# Designing a minibinder against a CHRD domain-containing protein

Our target was a CHRD domain-containing protein, and the chain shown here may be just one domain of it.

Target sequence: MNQGAEPASEASEPVVVALSAQNDSGMNGTATLTSMGGSTLVELALTGAPAGIVQPAHIHTGSCATIGGVVYPLEFPVNGVSATTLNVSLDAILAQLPLALNVHKSAEEVSVYVACGDLMR

The site spanned strands and loops, mixing hydrophobic side chains with histidines and glutamates. Facing it was a helical minibinder of 64 residues.

Starting binder: RKVELTIPQARRVQRKAARLAASLSREEYRRAIERERRRFRAELGPENERAIRILVGLFESFLQ

Here is the predicted structure of the unmutated complex.
Amino acid sequence: MNQGAEPASEASEPVVVALSAQNDSGMNGTATLTSMGGSTLVELALTGAPAGIVQPAHIHTGSCATIGGVVYPLEFPVNGVSATTLNVSLDAILAQLPLALNVHKSAEEVSVYVACGDLMR
Amino acid sequence: RKVELTIPQARRVQRKAARLAASLSREEYRRAIERERRRFRAELGPENERAIRILVGLFESFLQ
Repeated sequence: MNQGAEPASEASEPVVVALSAQNDSGMNGTATLTSMGGSTLVELALTGAPAGIVQPAHIHTGSCATIGGVVYPLEFPVNGVSATTLNVSLDAILAQLPLALNVHKSAEEVSVYVACGDLMR
Repeated sequence: RKVELTIPQARRVQRKAARLAASLSREEYRRAIERERRRFRAELGPENERAIRILVGLFESFLQ
């Protein structure tokens, strides 16, 4: 019995993840995770992104130092911007830490990372 | 003739890749990637190797 209890109430507040450049990409920004009840809105906002291409992005197990397998796909950002609604609660996402949000350079160079941030808390 | 991929086309393939990655084992997914690569090459032809690489890369990103 603890459904709706708020030991950390932070599940109702947005989680902001700092996204830092990888491989000298010049891409920095944020991912914002907002609870939408049983769903989570994930918004990416990055500067320095190339124009007119998709850049693959996912939430992975692990950390930016040790990226694991893909857990959640995101809408791939274009011009550094995307919004994804995941059919999973923010609390459920945070229960799976450690997780990292990673952005890849392009579909042609998927192994090159350009921005990454560790989900915390 | 050369084809330039549009953002909507890339997103359609991205979403297909996400569905397959969620439903298939890693090994089945790799086989699906090879099937898609052959299909893209047949549909687009060898003069569109960059477009083919981009489309295949959308699938490969889920293995990274």

The binder's first helix lay near target E75 and F76, and its third ran past target H58 and the loop carrying A107, E108 and V110. A script chose the substitutions, making each variant from the running best. Every structure and binding effect we will discuss came from computation, and none was measured.

## E60→L

According to the prediction, E60→L made the binder no better or worse at holding the target. The glutamate, on the third helix, only grazed target V110, and leucine did the same. A more hydrophobic side chain had not produced closer packing, so the starting design remained the running best.

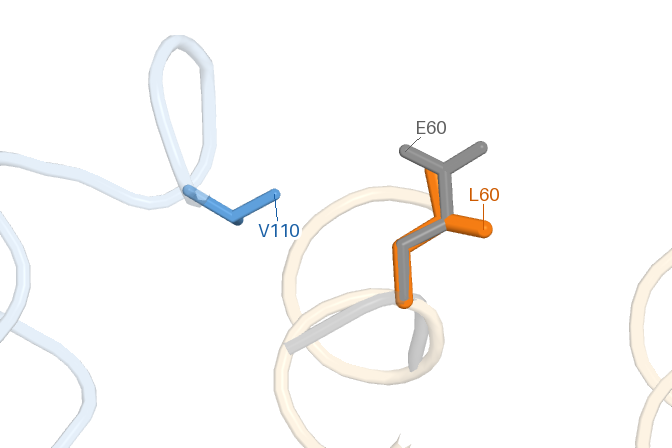
Binder E60→L beside target V110, with the old side chain in gray, the new one in orange and the target in blue. Only one of the repeated predictions is pictured each time, with dashes for its possible hydrogen bonds; the text counts only contacts that most of the models share.

## Q14→M, R53→I and Q64→R

With Q14→M, R53→I and Q64→R, the binder was predicted to engage the target far less readily. Binder Q14 had hydrogen-bonded to target E75 and the F76 backbone, which methionine's side chain could not be expected to copy. R53 had made little contact, while the terminal Q64 had rested against target H104, V110 and S111. The variant could not be placed reliably, leaving the cause uncertain, and it was dropped.

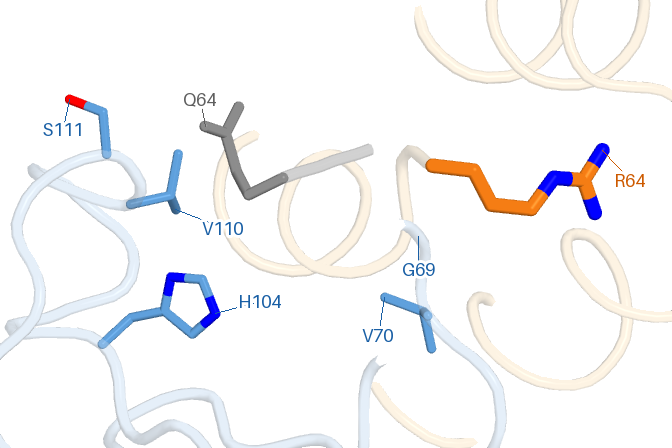
Binder Q64→R, overlaid on the earlier pose, near target H104, V110 and S111.

## R50→K, F62→V and Q64→N

Adding R50→K, F62→V and Q64→N was expected to make binding much weaker. Consider what had been there: binder R50 formed a salt bridge with target E108, and binder F62 lay against target H58, P73 and F76. Valine was perhaps too small to replace that ring, but with three substitutions and no trustworthy arrangement of the complex, we could not assign blame. None was kept.

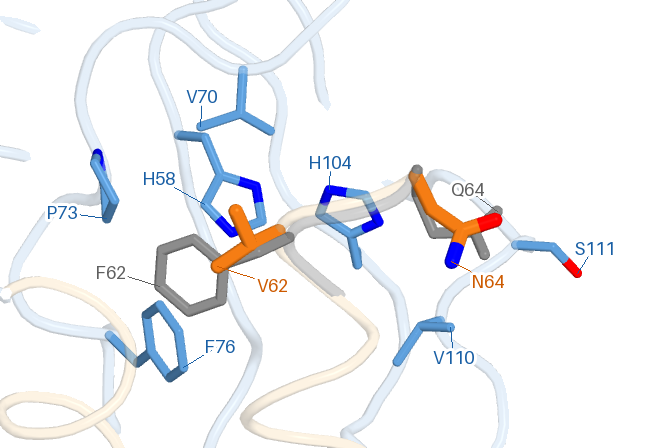
Binder Q64→N and F62→V among target H58, P73, F76, H104 and V110.

## R53→K

R53→K was a probable wash in the model. On the third helix, arginine had skimmed target A107 and E108, whereas lysine settled against E108. Both offered a positive charge near that glutamate, which may be why so little changed. The starting design stayed.

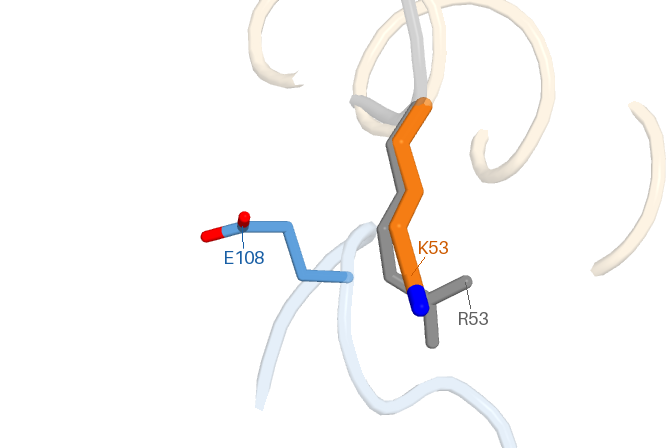
Binder R53→K beside target E108.

## E60→V and Q64→L

The pair E60→V and Q64→L was computed to be favorable. Valine packed against target V110, which the glutamate had hardly reached. At the binder's tail, leucine gave up target H104, kept V110 and S111, and gained a hydrogen bond from its own backbone to target Y113. Binder S61, meanwhile, lost touch with V110.

Two nonpolar side chains plausibly suited that target valine, although neither could be credited separately. Both went forward in the new running best.

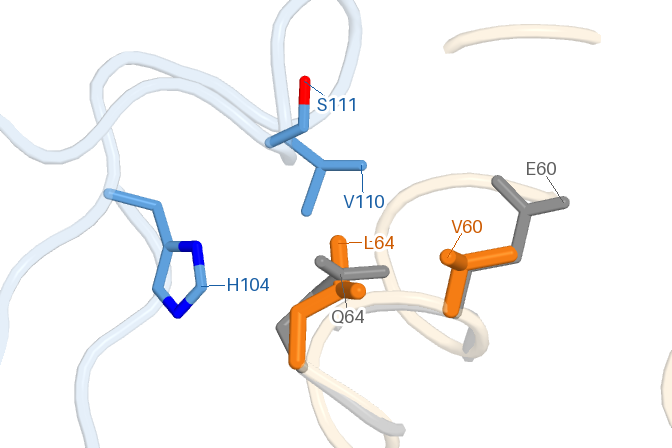
Binder Q64→L and E60→V with target H104, V110 and S111.

## R11→L, R50→K and V60→I

The prediction said that R11→L, R50→K and V60→I left the binder worse at holding the target. On the first helix, R11 had made a salt bridge to target E75 and a hydrogen bond to the F76 backbone. Leucine made neither, and binder Q14 lost its bond to that backbone too. Lysine still touched target E108 but formed no salt bridge, while isoleucine kept the packing on target V110. The missing polar interactions seemed the likeliest cost, and the variant was set aside.

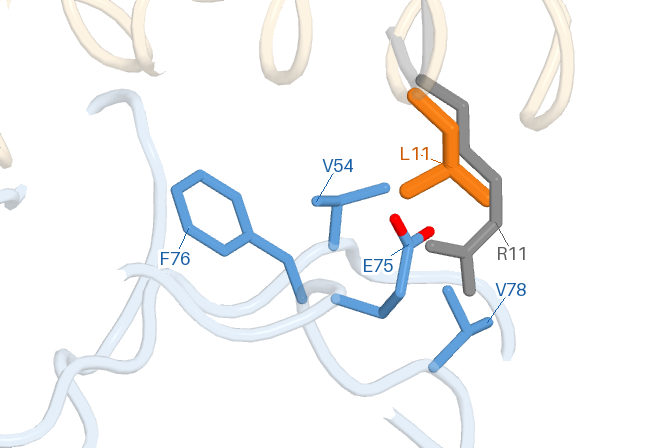
Binder R11→L near target V54, E75, F76 and V78.

## Q14→R, S61→Y and F62→T

Carrying Q14→R, S61→Y and F62→T, the modelled binder bound far less readily. No dependable pose emerged, so we had only the old contacts to go on. These substitutions put at risk Q14's hydrogen bonds to target E75 and F76, S61's bond to target H58, and F62's aromatic packing. Any of those could have mattered, and the running best stood.

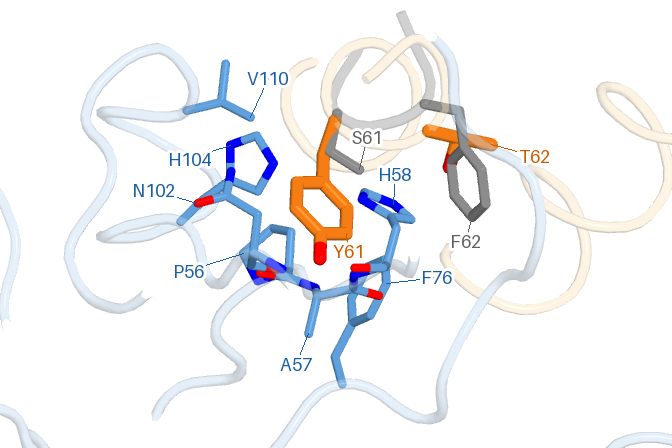
Binder S61→Y and F62→T, overlaid on the earlier pose, near target P56, H58, F76 and H104.

## K2→R

Introducing K2→R was expected to leave binding about the same. This position sat in a loop at the start of the binder, where neither residue held a lasting contact with the target. The swap also preserved the charge, and it was not carried forward.

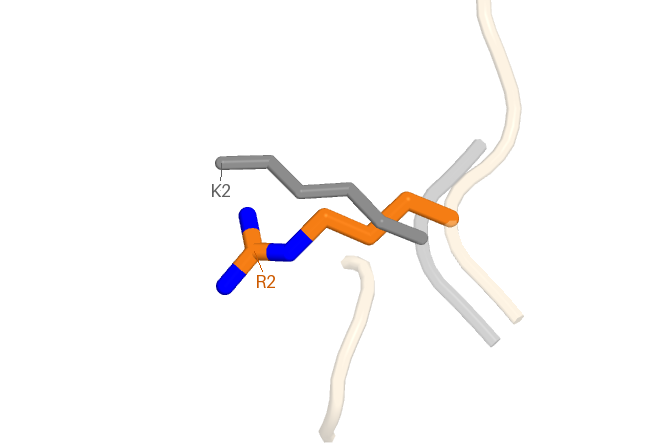
Binder K2→R, with no target residue close enough to be drawn.

## S61→I

For S61→I, the computed verdict was a probable impairment, and a large one. Notice that this substitution came alone. The small serine on the third helix had fitted against target P56 and hydrogen-bonded to target H58. Isoleucine removed the hydroxyl and added branched bulk, and the model no longer found a convincing placement. The lost bond, crowding or both could explain that, and serine stayed.

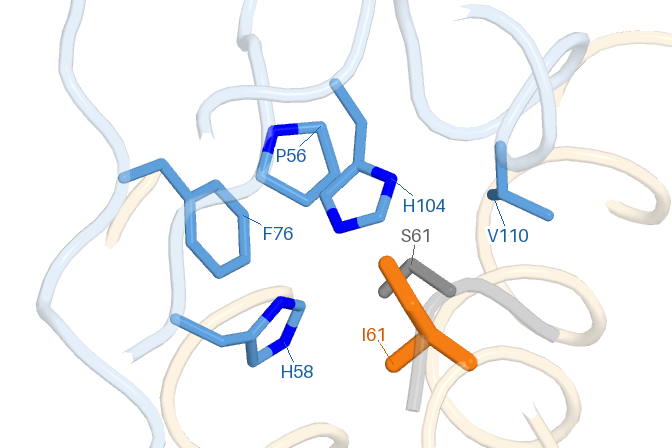
Binder S61→I among target P56, H58, F76, H104 and V110.

## R15→K, R50→A and L64→H

Together, R15→K, R50→A and L64→H were predicted to be strongly unfavorable. Lysine preserved the salt bridge to target E75, but alanine, short and uncharged, lost the one to target E108. Histidine retained target V110 and the bond to Y113 while letting go of S111. Elsewhere, binder Q14 lost its hydrogen bond to E75, and binder S61 regained V110. Poorer pairing with both target glutamates may have contributed, and the set was discarded.

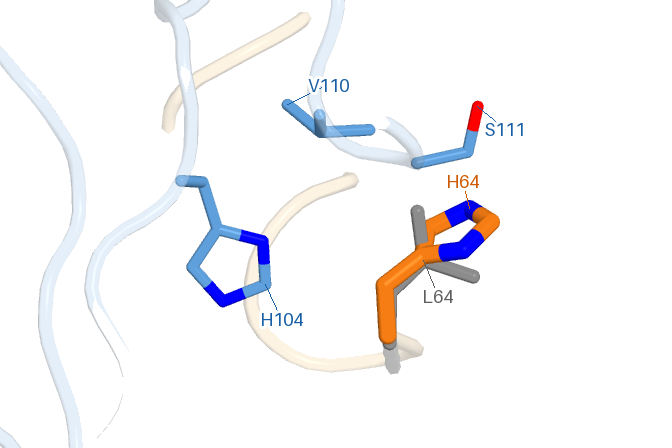
Binder L64→H beside target H104, V110 and S111.

## R50→K, I54→S and G57→I

By the prediction, R50→K, I54→S and G57→I made the binder much worse at holding the target. All three lay on the third helix, facing the target loop around A107 and E108. Serine may have removed I54's packing there, isoleucine may have crowded the space beside G57, and lysine may have lost R50's salt bridge. Without a reliable complex these remained guesses, and nothing was kept.

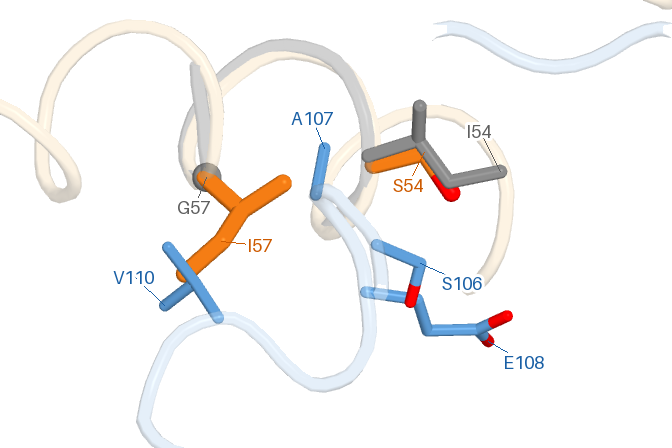
Binder G57→I and I54→S, overlaid on the earlier pose, near target S106, A107, E108 and V110.

## R53→S

Given R53→S, the binder was predicted to bind much as before. In this running best, R53 formed a salt bridge with target E108, whereas serine merely brushed target A107. So here was a salt bridge that appeared dispensable, perhaps because binder R50 already paired with the same glutamate. The running best kept its arginine.

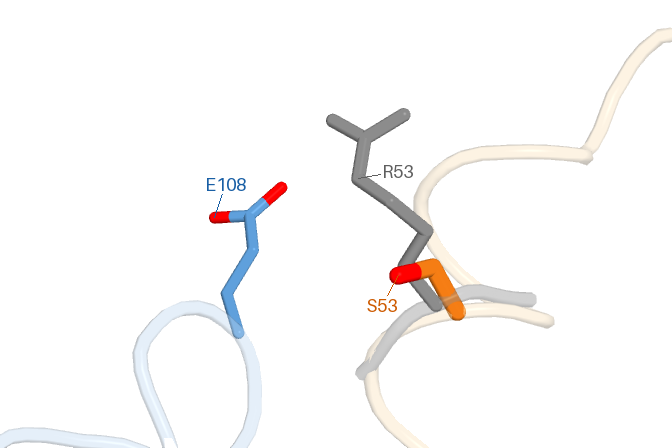
Binder R53→S beside target E108.

## A10→Q

Adding A10→Q was expected to make binding tighter. Alanine, on the first helix, had touched target V54, and glutamine did too. The longer side chain may have covered more of that surface, but the contacts alone did not explain the gain. This variant became the running best, with Q10 joining V60 and L64.

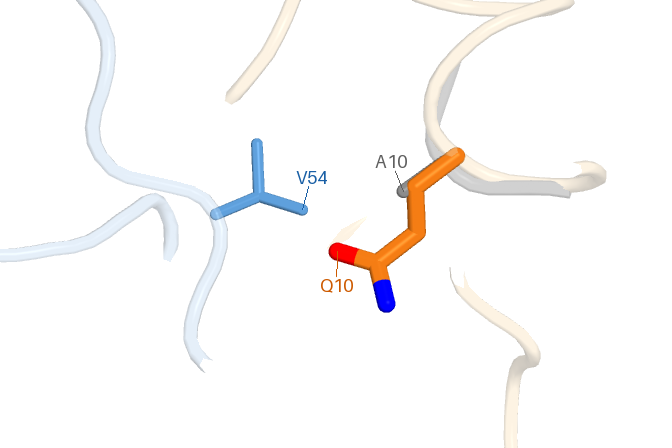
Binder A10→Q beside target V54.

## I7→L, R11→Y and V60→K

I7→L, R11→Y and V60→K amounted to a probable impairment in the model. Leucine met target V78 just as isoleucine had. Tyrosine also leaned on V78, but without R11's salt bridge to target E75 or its bond to the F76 backbone, and lysine scarcely reached target V110. Lost charge pairing and lost hydrophobic packing were both plausible causes, and the variant went no further.

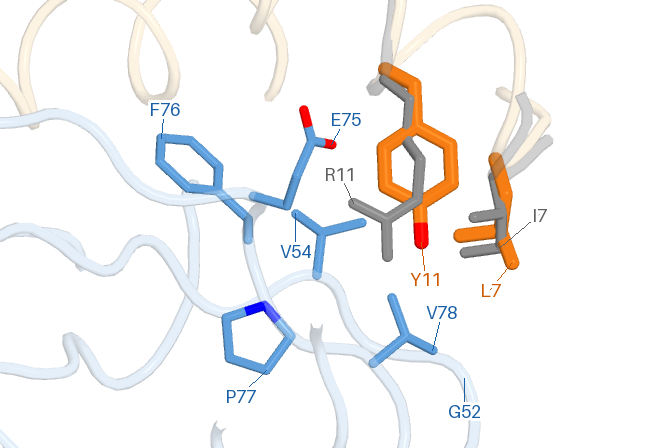
Binder R11→Y and I7→L near target V54, E75, F76 and V78.

## R15→N and L58→Y

The combination of R15→N and L58→Y was computed to be highly unfavorable. Asparagine gave up the salt bridge to target E75. Tyrosine kept leucine's contacts with target F76 and A107 and added V54, while binder F62 picked up target V70.

But follow the first helix: I7 lost target V78, Q10 lost target V54, and R11 lost its bond to the target backbone. The larger ring may have displaced that helix, or the missing salt bridge may have loosened it. Neither substitution was retained.

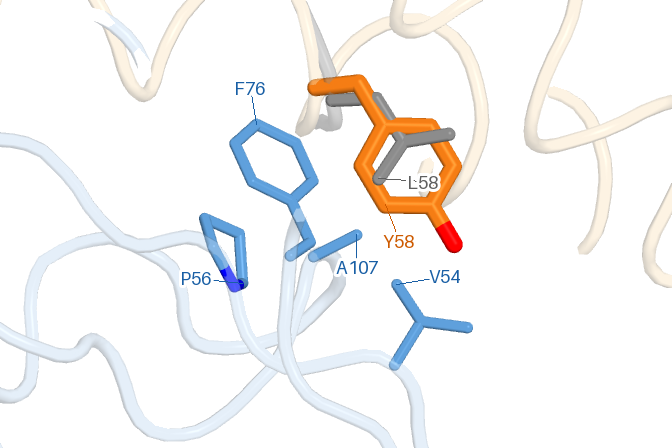
Binder L58→Y among target V54, P56, F76 and A107.

## R53→S and F62→L

According to the model, R53→S and F62→L worsened the binder's hold on the target. Serine again lost the salt bridge to target E108, and leucine kept target H58 and P73 but no longer reached F76. Binder Q10 shifted from target V54 to F76, binder R11 also packed against F76, and binder S61 touched target V110. Since R53→S alone had been neutral in an earlier background, suspicion fell on the loss of the aromatic ring. The running best was unchanged.

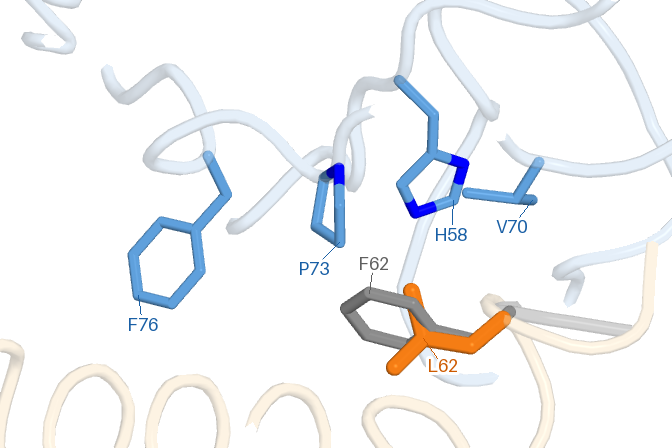
Binder F62→L with target H58, V70, P73 and F76.

## R53→K, revisited

With R53→K, now alongside Q10, V60 and L64, the binder was predicted to bind about as readily as before. Lysine traded the salt bridge to target E108 for simple packing, and binder I54 lost contact with target A107. Position 53 again looked tolerant, and arginine remained.

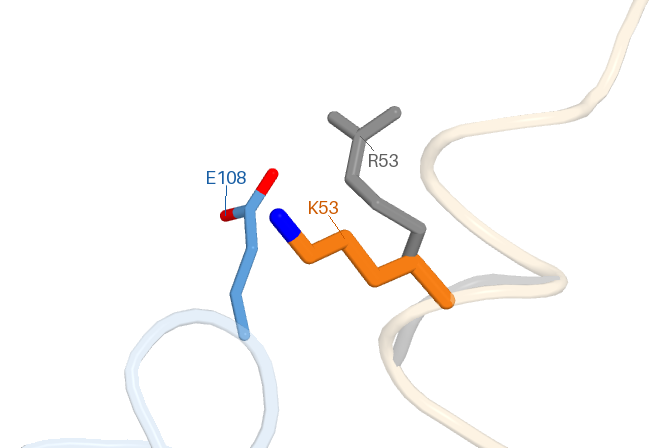
Binder R53→K next to target E108.

## Q14→Y, S23→R and L44→V

Bringing in Q14→Y, S23→R and L44→V was expected to tighten binding. Tyrosine gave up glutamine's hydrogen bonds to target E75 and F76, but lay against both residues and P56, and it hydrogen-bonded to target H58 and the backbones of A57 and L74. Packing on target F76 passed from binder L58 and F62 to binder Q10 and R11, though R11 lost its bond to that backbone.

Positions 23 and 44, on the binder's first and second helices, had no persistent target contact before or after. Tyrosine's ring and hydroxyl offered an appealing explanation, but no variant isolated them. All three substitutions were carried forward.

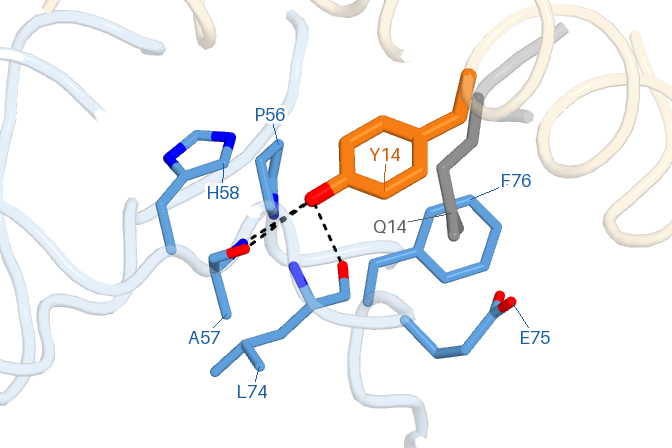
Binder Q14→Y among target P56, A57, H58, L74, E75 and F76.

## The resulting design

That variant was the overall best, predicted to be far better than the start. It carried A10→Q, Q14→Y, S23→R, L44→V, E60→V and Q64→L.

Final binder: RKVELTIPQQRRVYRKAARLAARLSREEYRRAIERERRRFRAEVGPENERAIRILVGLFVSFLL

Its interface was modelled with confidence, with the first and third helices sharing the site.

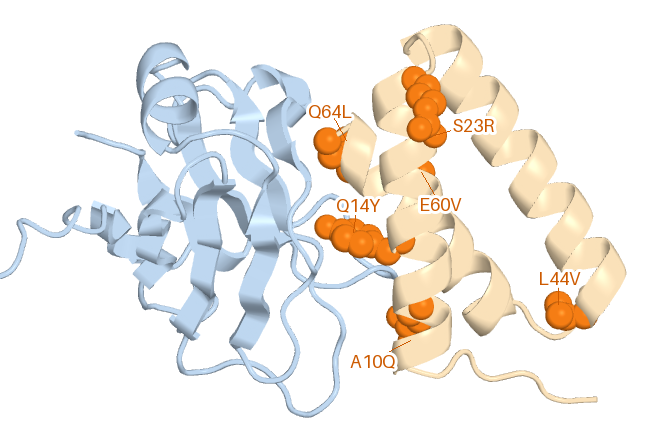
The whole final complex, with the target in pale blue, the binder in pale orange and side chains that differ from the start as orange spheres.

## What this target wanted from a binder

So what did the predictions favor? First, they favored positive charge opposite the glutamates: binder R11 and R15 at target E75, and binder R50 at target E108. Every variant replacing one of these fared worse, though always with other substitutions present. Binder position 53 was more forgiving.

Second, they favored designs with nonpolar packing: binder I7 on target V78, binder I54 and L58 around target A107, and binder V60 and L64 on target V110. Glutamine was preferred to alanine at binder position 10, beside target V54.

Finally, around target H58, the favored design combined a hydrogen-bonding aromatic at binder position 14, a small serine at 61 and a phenylalanine at 62. The clearest thing to avoid was isoleucine at 61. Less directly, the predictions also argued against shrinking binder F62 or I54, or enlarging binder G57 or L58.